# Fitting a minibinder to butyryl-CoA dehydrogenase

An arginine stands out from a helix of the target, butyryl-CoA dehydrogenase, ringed by acidic side chains of an 86-residue minibinder. Nearby, a largely nonpolar surface stretches toward the target's N-terminus.

Target sequence: MAALAVGLCQAVLELSTEYSKTRIAFGKPIGVNQGVSFQVADLAMMTEASRQLTYKAAWIKDEMHAGRKTAAEVNQAAAIAKLYTSEAAMAAGRIGTQIYGGNGFMEEYPLARFYRDAKVLEIAEGTSEVQRMVIARNLGLPTA

Starting binder: MSLTKQVLEILLAAFAGSPAVFEAAKAEALRLIENDPEGHDEEELALARGFVQGFSEDYYLQERYDPDPASTESTRAKLRRFIDLL

Predicted structure:
């Protein structure tokens, strides 16, 4: 399920990158504006970080099956990946909407399907609060 | 049915299959997106591509990665629920 959230981030990155290259404002593609290109860079960073955390959690689980990692280490890595990717997907939607909306009028609801799908994914996966509780517990913080 | 839901249904049907069976389903899903006989907009196409990639990653990760340690639900069952909510 976390990799579906990576896919959402990837979709927003694709849409925003292509829009930034093709949408003209003040005689040039909007991607020449650093306020836009830095947001696209943030999307790229978040997508890659999400992918790598997801793969790391899977690798740690393989290592547990081989006897080189503990179940607690797997549990922590999985909670971190789930939390980051879920929140990154929602943040990516906001950044993408700002790129589209910040550069003129939009004719329709861009990324509306993305927001809906990201919300559906969050509902299907459970809340980010559960993952935060798992992380804190694994760090030795007292439970309520 | 949205293009996103159509491609995910193709992949879910192959989720329990061998890697060869799954890759054939993935190729079918990607051809549907590329040919796009219904003429979907850019947002729907980008979502479909992103989900095909993410679903493919979940297939190869399968139950190796489960961020809910209290859950006994398989990755396939979680994917079924997600698709049904779309």
């Amino acid at each position: 399920m976390a990799a579906l959230a990576v896919g959402l981030c990837q979709a927003v990155l694709e849409l925003s990158t292509e829009y930034s290259k093709t949408r003209i404002a003040f005689g040039k593609p909007i991607g020449v504006n650093q306020g836009v290109s830095f947001q696209v860079a943030d999307l790229a960073m978040m997508t890659e970080a999400s992918r790598q955390l997801t793969y790391k959690a899977a690798w740690i689980k393989d290592e547990m099956h081989a006897g080189r990692k503990t179940a607690a280490e797997v549990n922590q890595a999985a909670a971190i990946a789930k939390l980051y990717t879920s929140e990154a997907a929602m943040a990516a939607g906001r950044i993408g909407t700002q790129i589209y909306g910040g550069n003129g009028f939009m004719e329709e609801y861009p990324l509306a399907r993305f927001y809906r799908d990201a919300k559906v994914l969050e509902i299907a996966e459970g809340t980010s609060e559960v993952q935060r509780m798992v992380i804190a517990r694994n760090l030795g913080l007292p439970t309520a | 049915m949205s293009l996103t839901k159509q491609v995910l249904e193709i992949l879910l049907a192959a989720f329990a299959g061998s890697p060869a069976v799954f890759e054939a389903a993935k190729a079918e899903a990607l051809r549907l997106i590329e040919n796009d006989p219904e003429g979907h907009d850019e947002e729907e196409l980008a979502l479909a591509r992103g989900f095909v990639q993410g679903f493919s990653e979940d297939y190869y990760l399968q139950e190796r990665y489960d961020p809910d340690p209290a859950s006994t639900e398989s990755t396939r069952a979680k994917l079924r629920r997600f698709i049904d909510l779309l």

All structures and binding outcomes here are computer predictions, not measurements. Each mutant is built on the current lead, initially the starting binder, and compared with it. Swaps carry forward only where stated.

## The arginine and the nonpolar surface

Does E44->R/L85->P help or harm binding? It harms predicted binding. E44 on binder helix 3 forms a salt bridge with target R113, and L85 on helix 4 rests against target V120 and A124. Neither replacement can be placed reliably. Charge repulsion and a helix-distorting proline are both plausible causes.

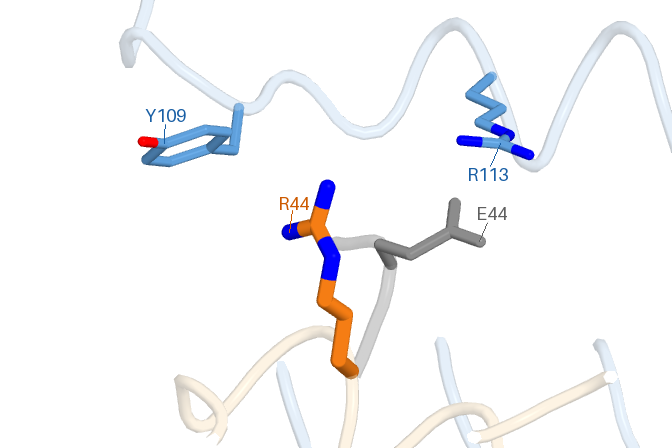
E44->R beside target Y109 and R113, with the old side chain gray, the new one orange and target residues blue. These views use one predicted model apiece and draw its polar contacts as dashes; a bond that most other predictions lack is treated as absent in the text.

True or false: would F82->W favor binding? False; it is predicted to disfavor it. F82 on binder helix 4 nestles among target M1, L4, V120, L121 and A124. Tryptophan finds no clear position, perhaps because its larger ring does not fit.

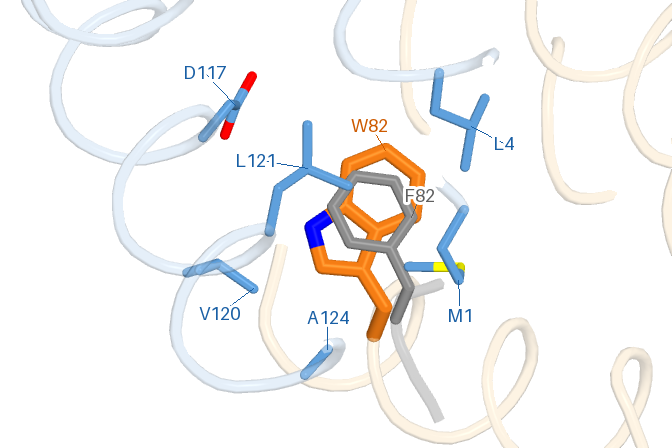
F82->W among target M1, L4, V120, L121 and A124.

What does T75->M do to binding? It enhances modelled binding and joins the current lead. On binder helix 4, threonine makes no lasting contact, whereas methionine just reaches target M1. Binder Y65 also gains contact with target A58 and D62, while binder R81 loses a hydrogen bond, so the benefit may be partly indirect.

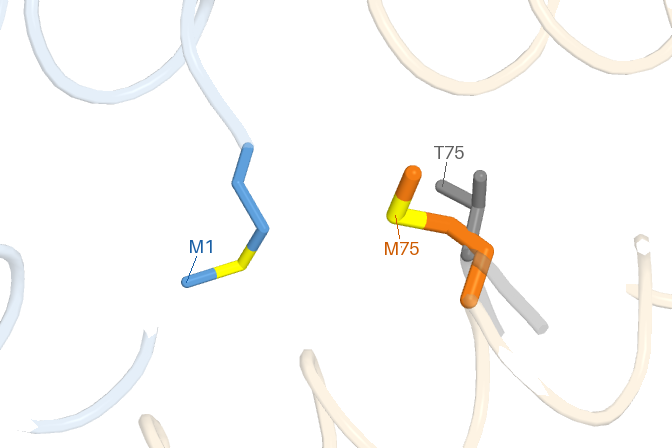
T75->M beside target M1.

## Along binder helix 3

Would F55->M/D58->Q disrupt binding? No, predicted binding improves, and both swaps carry forward. Methionine touches target L4 more lightly than phenylalanine does. Glutamine keeps aspartate's hydrogen bond to the backbone of target M1 but drops the one to A3, and binder E57 regains a salt bridge with target R51. These mixed changes single out neither swap.

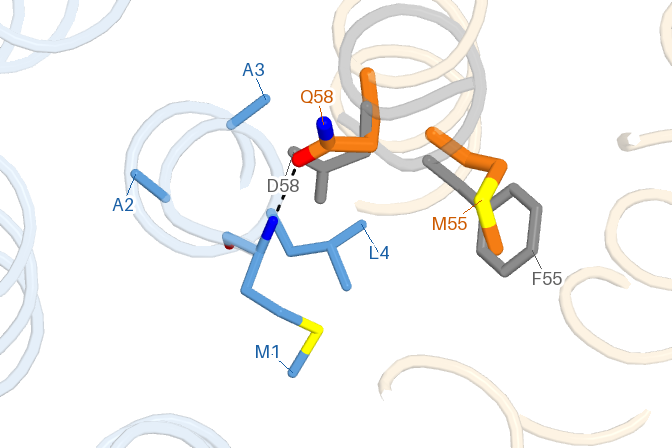
F55->M/D58->Q beside target M1, A2, A3 and L4.

Quick check on F51->Y: gain, loss, or wash? A predicted loss. Phenylalanine lies against target L4, L8 and D117. Tyrosine adds a hydrogen bond to D117 but leaves both leucines, suggesting that nonpolar packing is worth more here than the new bond.

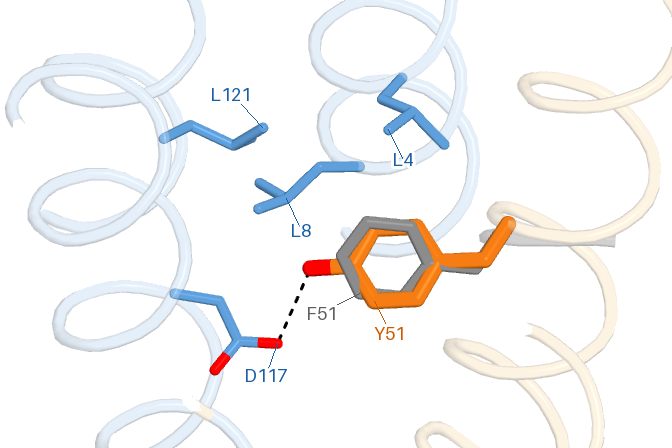
F51->Y near target L4, L8, D117 and L121.

Does L61->M help or harm? It harms computed binding. Methionine keeps leucine's contacts with target Y55 and A58 and adds T54, but binder F82 and L86 each lose some packing. The branched, less flexible leucine may simply fit better.

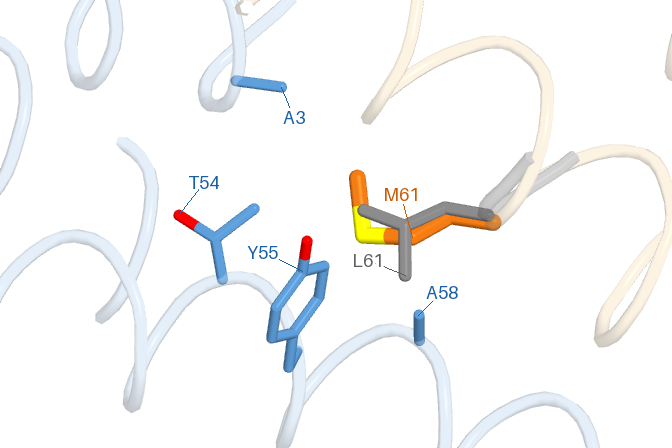
L61->M near target T54, Y55 and A58.

True or false: would Q58->F favor binding? False; predicted binding falls sharply. The ring touches target M1 and A3 but cannot replace glutamine's hydrogen bond to the M1 backbone. Aspartate also makes that bond, so this spot probably needs a polar side chain.

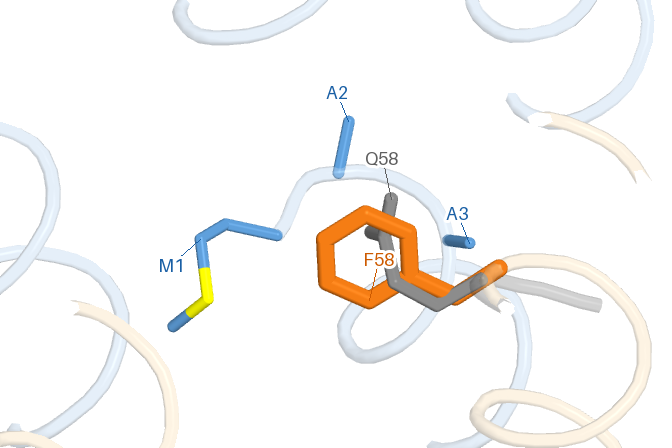
Q58->F beside target M1, A2 and A3.

## The margins of the nonpolar surface

What does M75->S do to binding? It impairs modelled binding. Serine on binder helix 4 loses the light touch on target M1. Both serine and threonine trail methionine, which suggests that nonpolar reach is useful here.

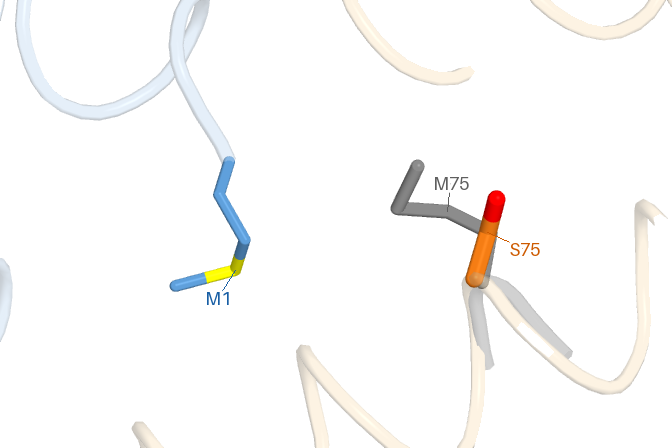
M75->S beside target M1.

Would E42->K/L86->V disrupt binding? Yes, binding is predicted to weaken. Position 42 on binder helix 3 grazes target L15 either way, while valine at the binder's tail keeps leucine's contact with target D117 but loses V120. Binder D41 and E43 also lose their salt bridges to target R113. Either swap could be responsible.

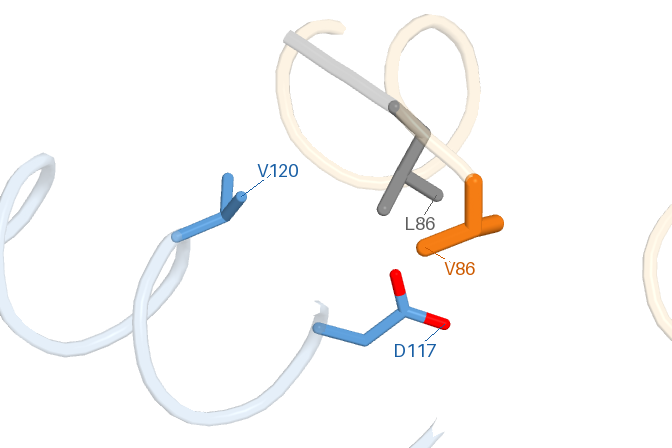
L86->V beside target D117 and V120.

## Around target R113 and D117

Is T4->R a gain, a loss, or a wash? A large predicted gain, and it joins the current lead. Threonine on binder helix 1 only brushes target D117. Arginine forms a salt bridge with it and lies against target R113, while binder E43 gains hydrogen bonds to the backbone of target A112 and R113. These apparently outweigh the nearby positive charge of target R116.

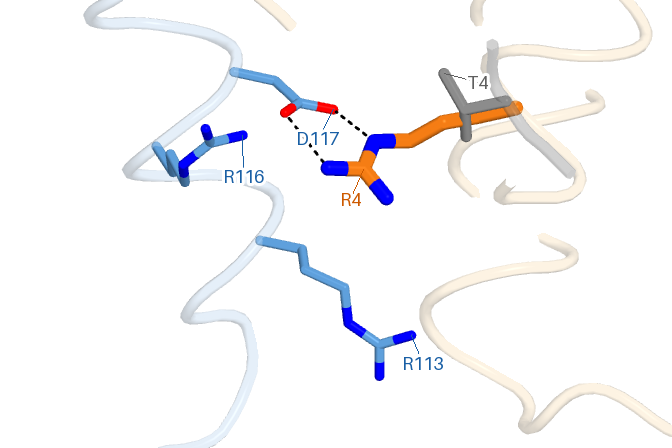
T4->R among target R113, R116 and D117.

Does L47->K/M75->F help or harm? It harms predicted binding. L47 on binder helix 3 sits against target R113 and F114. Lysine leaves F114 and pairs with target D117, bringing positive charge near R113, and binder E44 loses its salt bridge. Phenylalanine on helix 4 settles against target M1. Lysine seems the likelier culprit, though neither swap is tested alone.

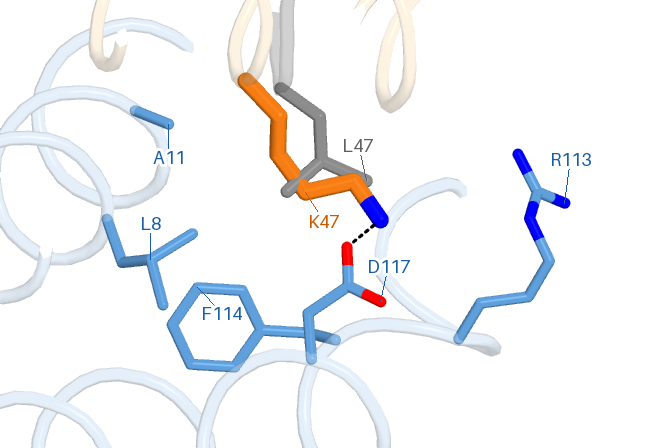
L47->K near target L8, R113, F114 and D117.

True or false: would E43->R/F82->H favor binding? False; computed binding is far weaker. E43 on binder helix 3 pairs with target R113 and accepts backbone hydrogen bonds from A112, R113 and F114, at the start of a helix, where negative charge is welcome. Arginine gives up all of this and shifts toward target L15, Y100 and P110. The more polar histidine loses phenylalanine's contacts with target L4 and V120, so both swaps may contribute.

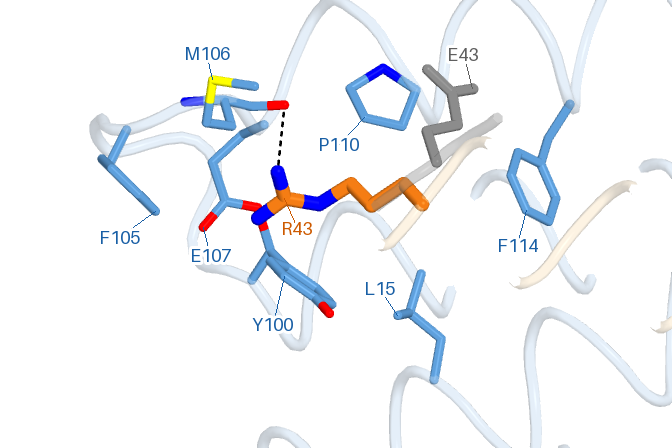
E43->R near target L15, Y100, P110 and F114.

## The binder's outer surface and C-terminal stretch

What does N35->D/S74->R do to binding? It leaves predicted binding about the same, and the current lead stays. These positions, on binder helices 2 and 4, make no persistent target contact before or after.

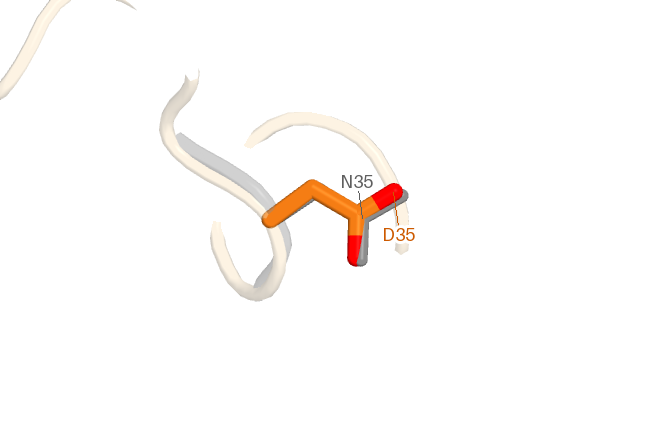
N35->D, with no target residue close enough to draw.

Would L86->E disrupt binding? Yes, the predicted disruption is severe. The binder's terminal leucine leans on target D117. Glutamate gains a hydrogen bond from its backbone to target R116, but sets its negative charge beside D117, and repulsion probably dominates.

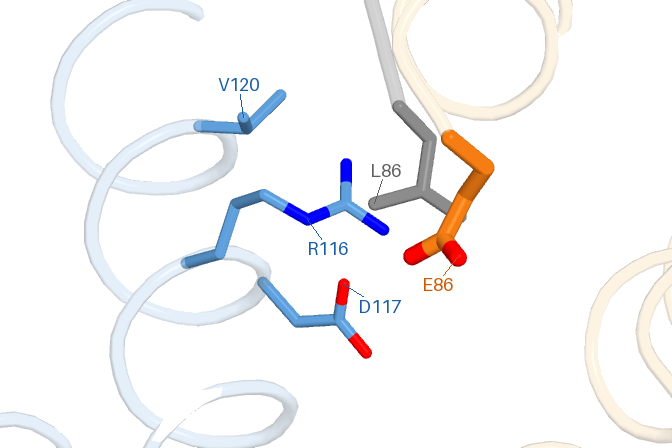
L86->E beside target R116, D117 and V120.

Quick check on K78->Y: gain, loss, or wash? A large computed loss. Lysine on binder helix 4 lies along target M1, whereas tyrosine turns to target A124 and E125. Lysine's flexible hydrocarbon stem may cover M1 in a way the ring cannot.

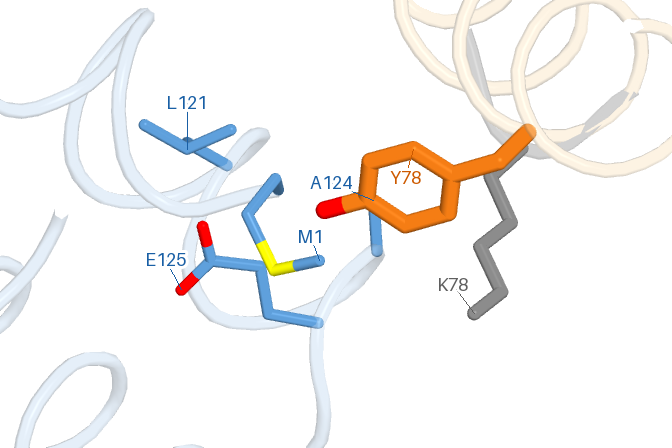
K78->Y near target M1, A124 and E125.

## Binder helix 3 and the loop before it

Does E57->D help or harm? It harms modelled binding. Glutamate forms a salt bridge with target R51 and a hydrogen bond with target Y55. Aspartate has the same charge but only skims target A3 and Y55, so it appears too short.

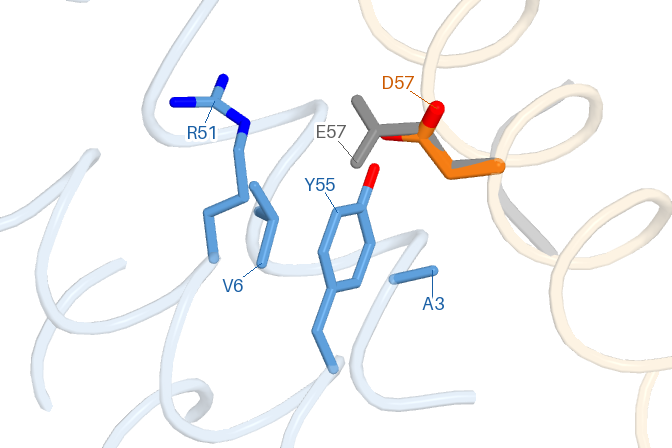
E57->D near target A3, R51 and Y55.

True or false: would F51->L/R80->Q favor binding? False; binding is expected to weaken. Leucine keeps phenylalanine's contact with target L8 but loses D117, and binder M55 slips off target L4. Position 80 on binder helix 4 has no stable contact either way, which points tentatively to the missing ring.

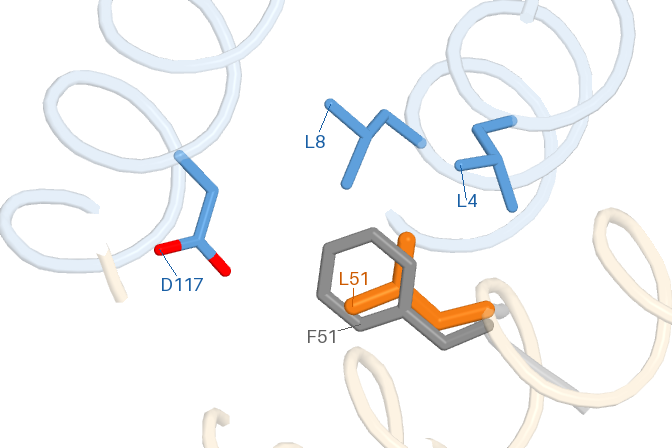
F51->L near target L4, L8 and D117.

What does D41->W do to binding? It greatly impairs predicted binding. The aspartate in this binder loop pairs with target R113, while tryptophan finds no steady partner. Binder E43 also loses hydrogen bonds to the target backbone, suggesting that the acidic residues support one another.

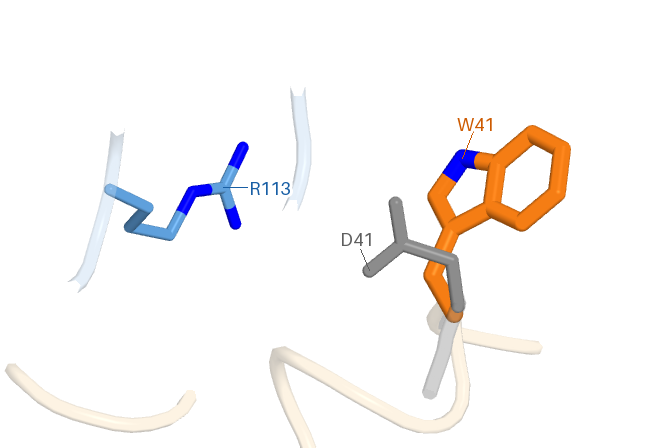
D41->W beside target R113.

Would G50->Y/L61->M disrupt binding? Yes, modelled binding drops steeply. Glycine sits lightly against target G7 and A11; tyrosine presses on both and hydrogen-bonds to target E14. Methionine trades target A58 for T54, and binder E57 and Y60 lose packing against target Y55. L61->M is unfavorable alone in an earlier lead, and tyrosine may add to the cost by wedging the helices apart.

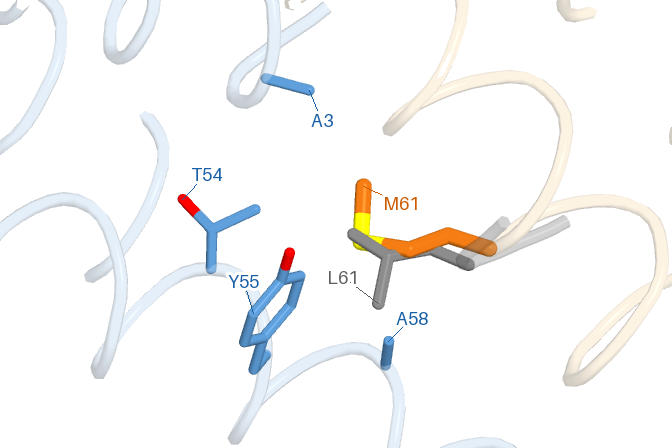
L61->M near target A3, T54, Y55 and A58.

## The whole interface

The best design carries T4->R/F55->M/D58->Q/T75->M and is predicted to bind far better than the start.

Its sequence: MSLRKQVLEILLAAFAGSPAVFEAAKAEALRLIENDPEGHDEEELALARGFVQGMSEQYYLQERYDPDPASTESMRAKLRRFIDLL

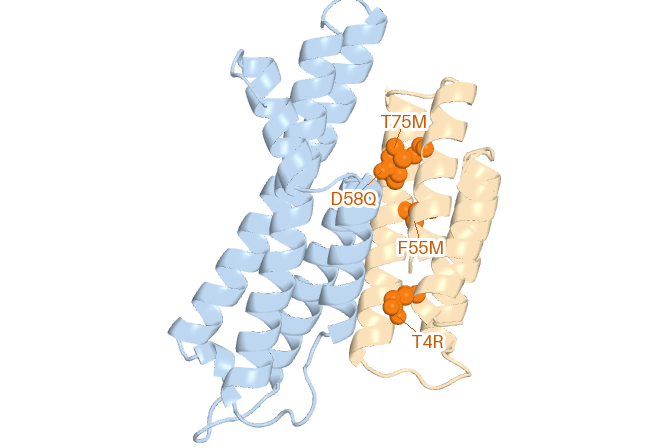
The final complex, with the target pale blue, the binder pale orange and side chains that differ from the start as orange spheres.

At the charged patch, the predictions favor acidic binder residues at 41, 43 and 44 around target R113, and an arginine at binder position 4 to reach target D117. On the nonpolar surface, they favor binder phenylalanines at 51 and 82, leucines at 47, 85 and 86, and the long side chains of M75 and K78 over target M1. Along helix 3, they favor a glutamate at 57, a hydrogen-bonding residue at 58 (glutamine, alongside M55) and a leucine at 61. Support for binder positions 43, 44, 47, 55 and 85 comes from paired swaps and is less certain.

The predictions disfavor an acid beside target D117, the loss of acids around target R113, and shorter side chains at binder positions 57 and 75. They also argue against aromatic rings at binder positions 41, 58, 78 and possibly 50, and against enlarging the phenylalanines at 51 and 82.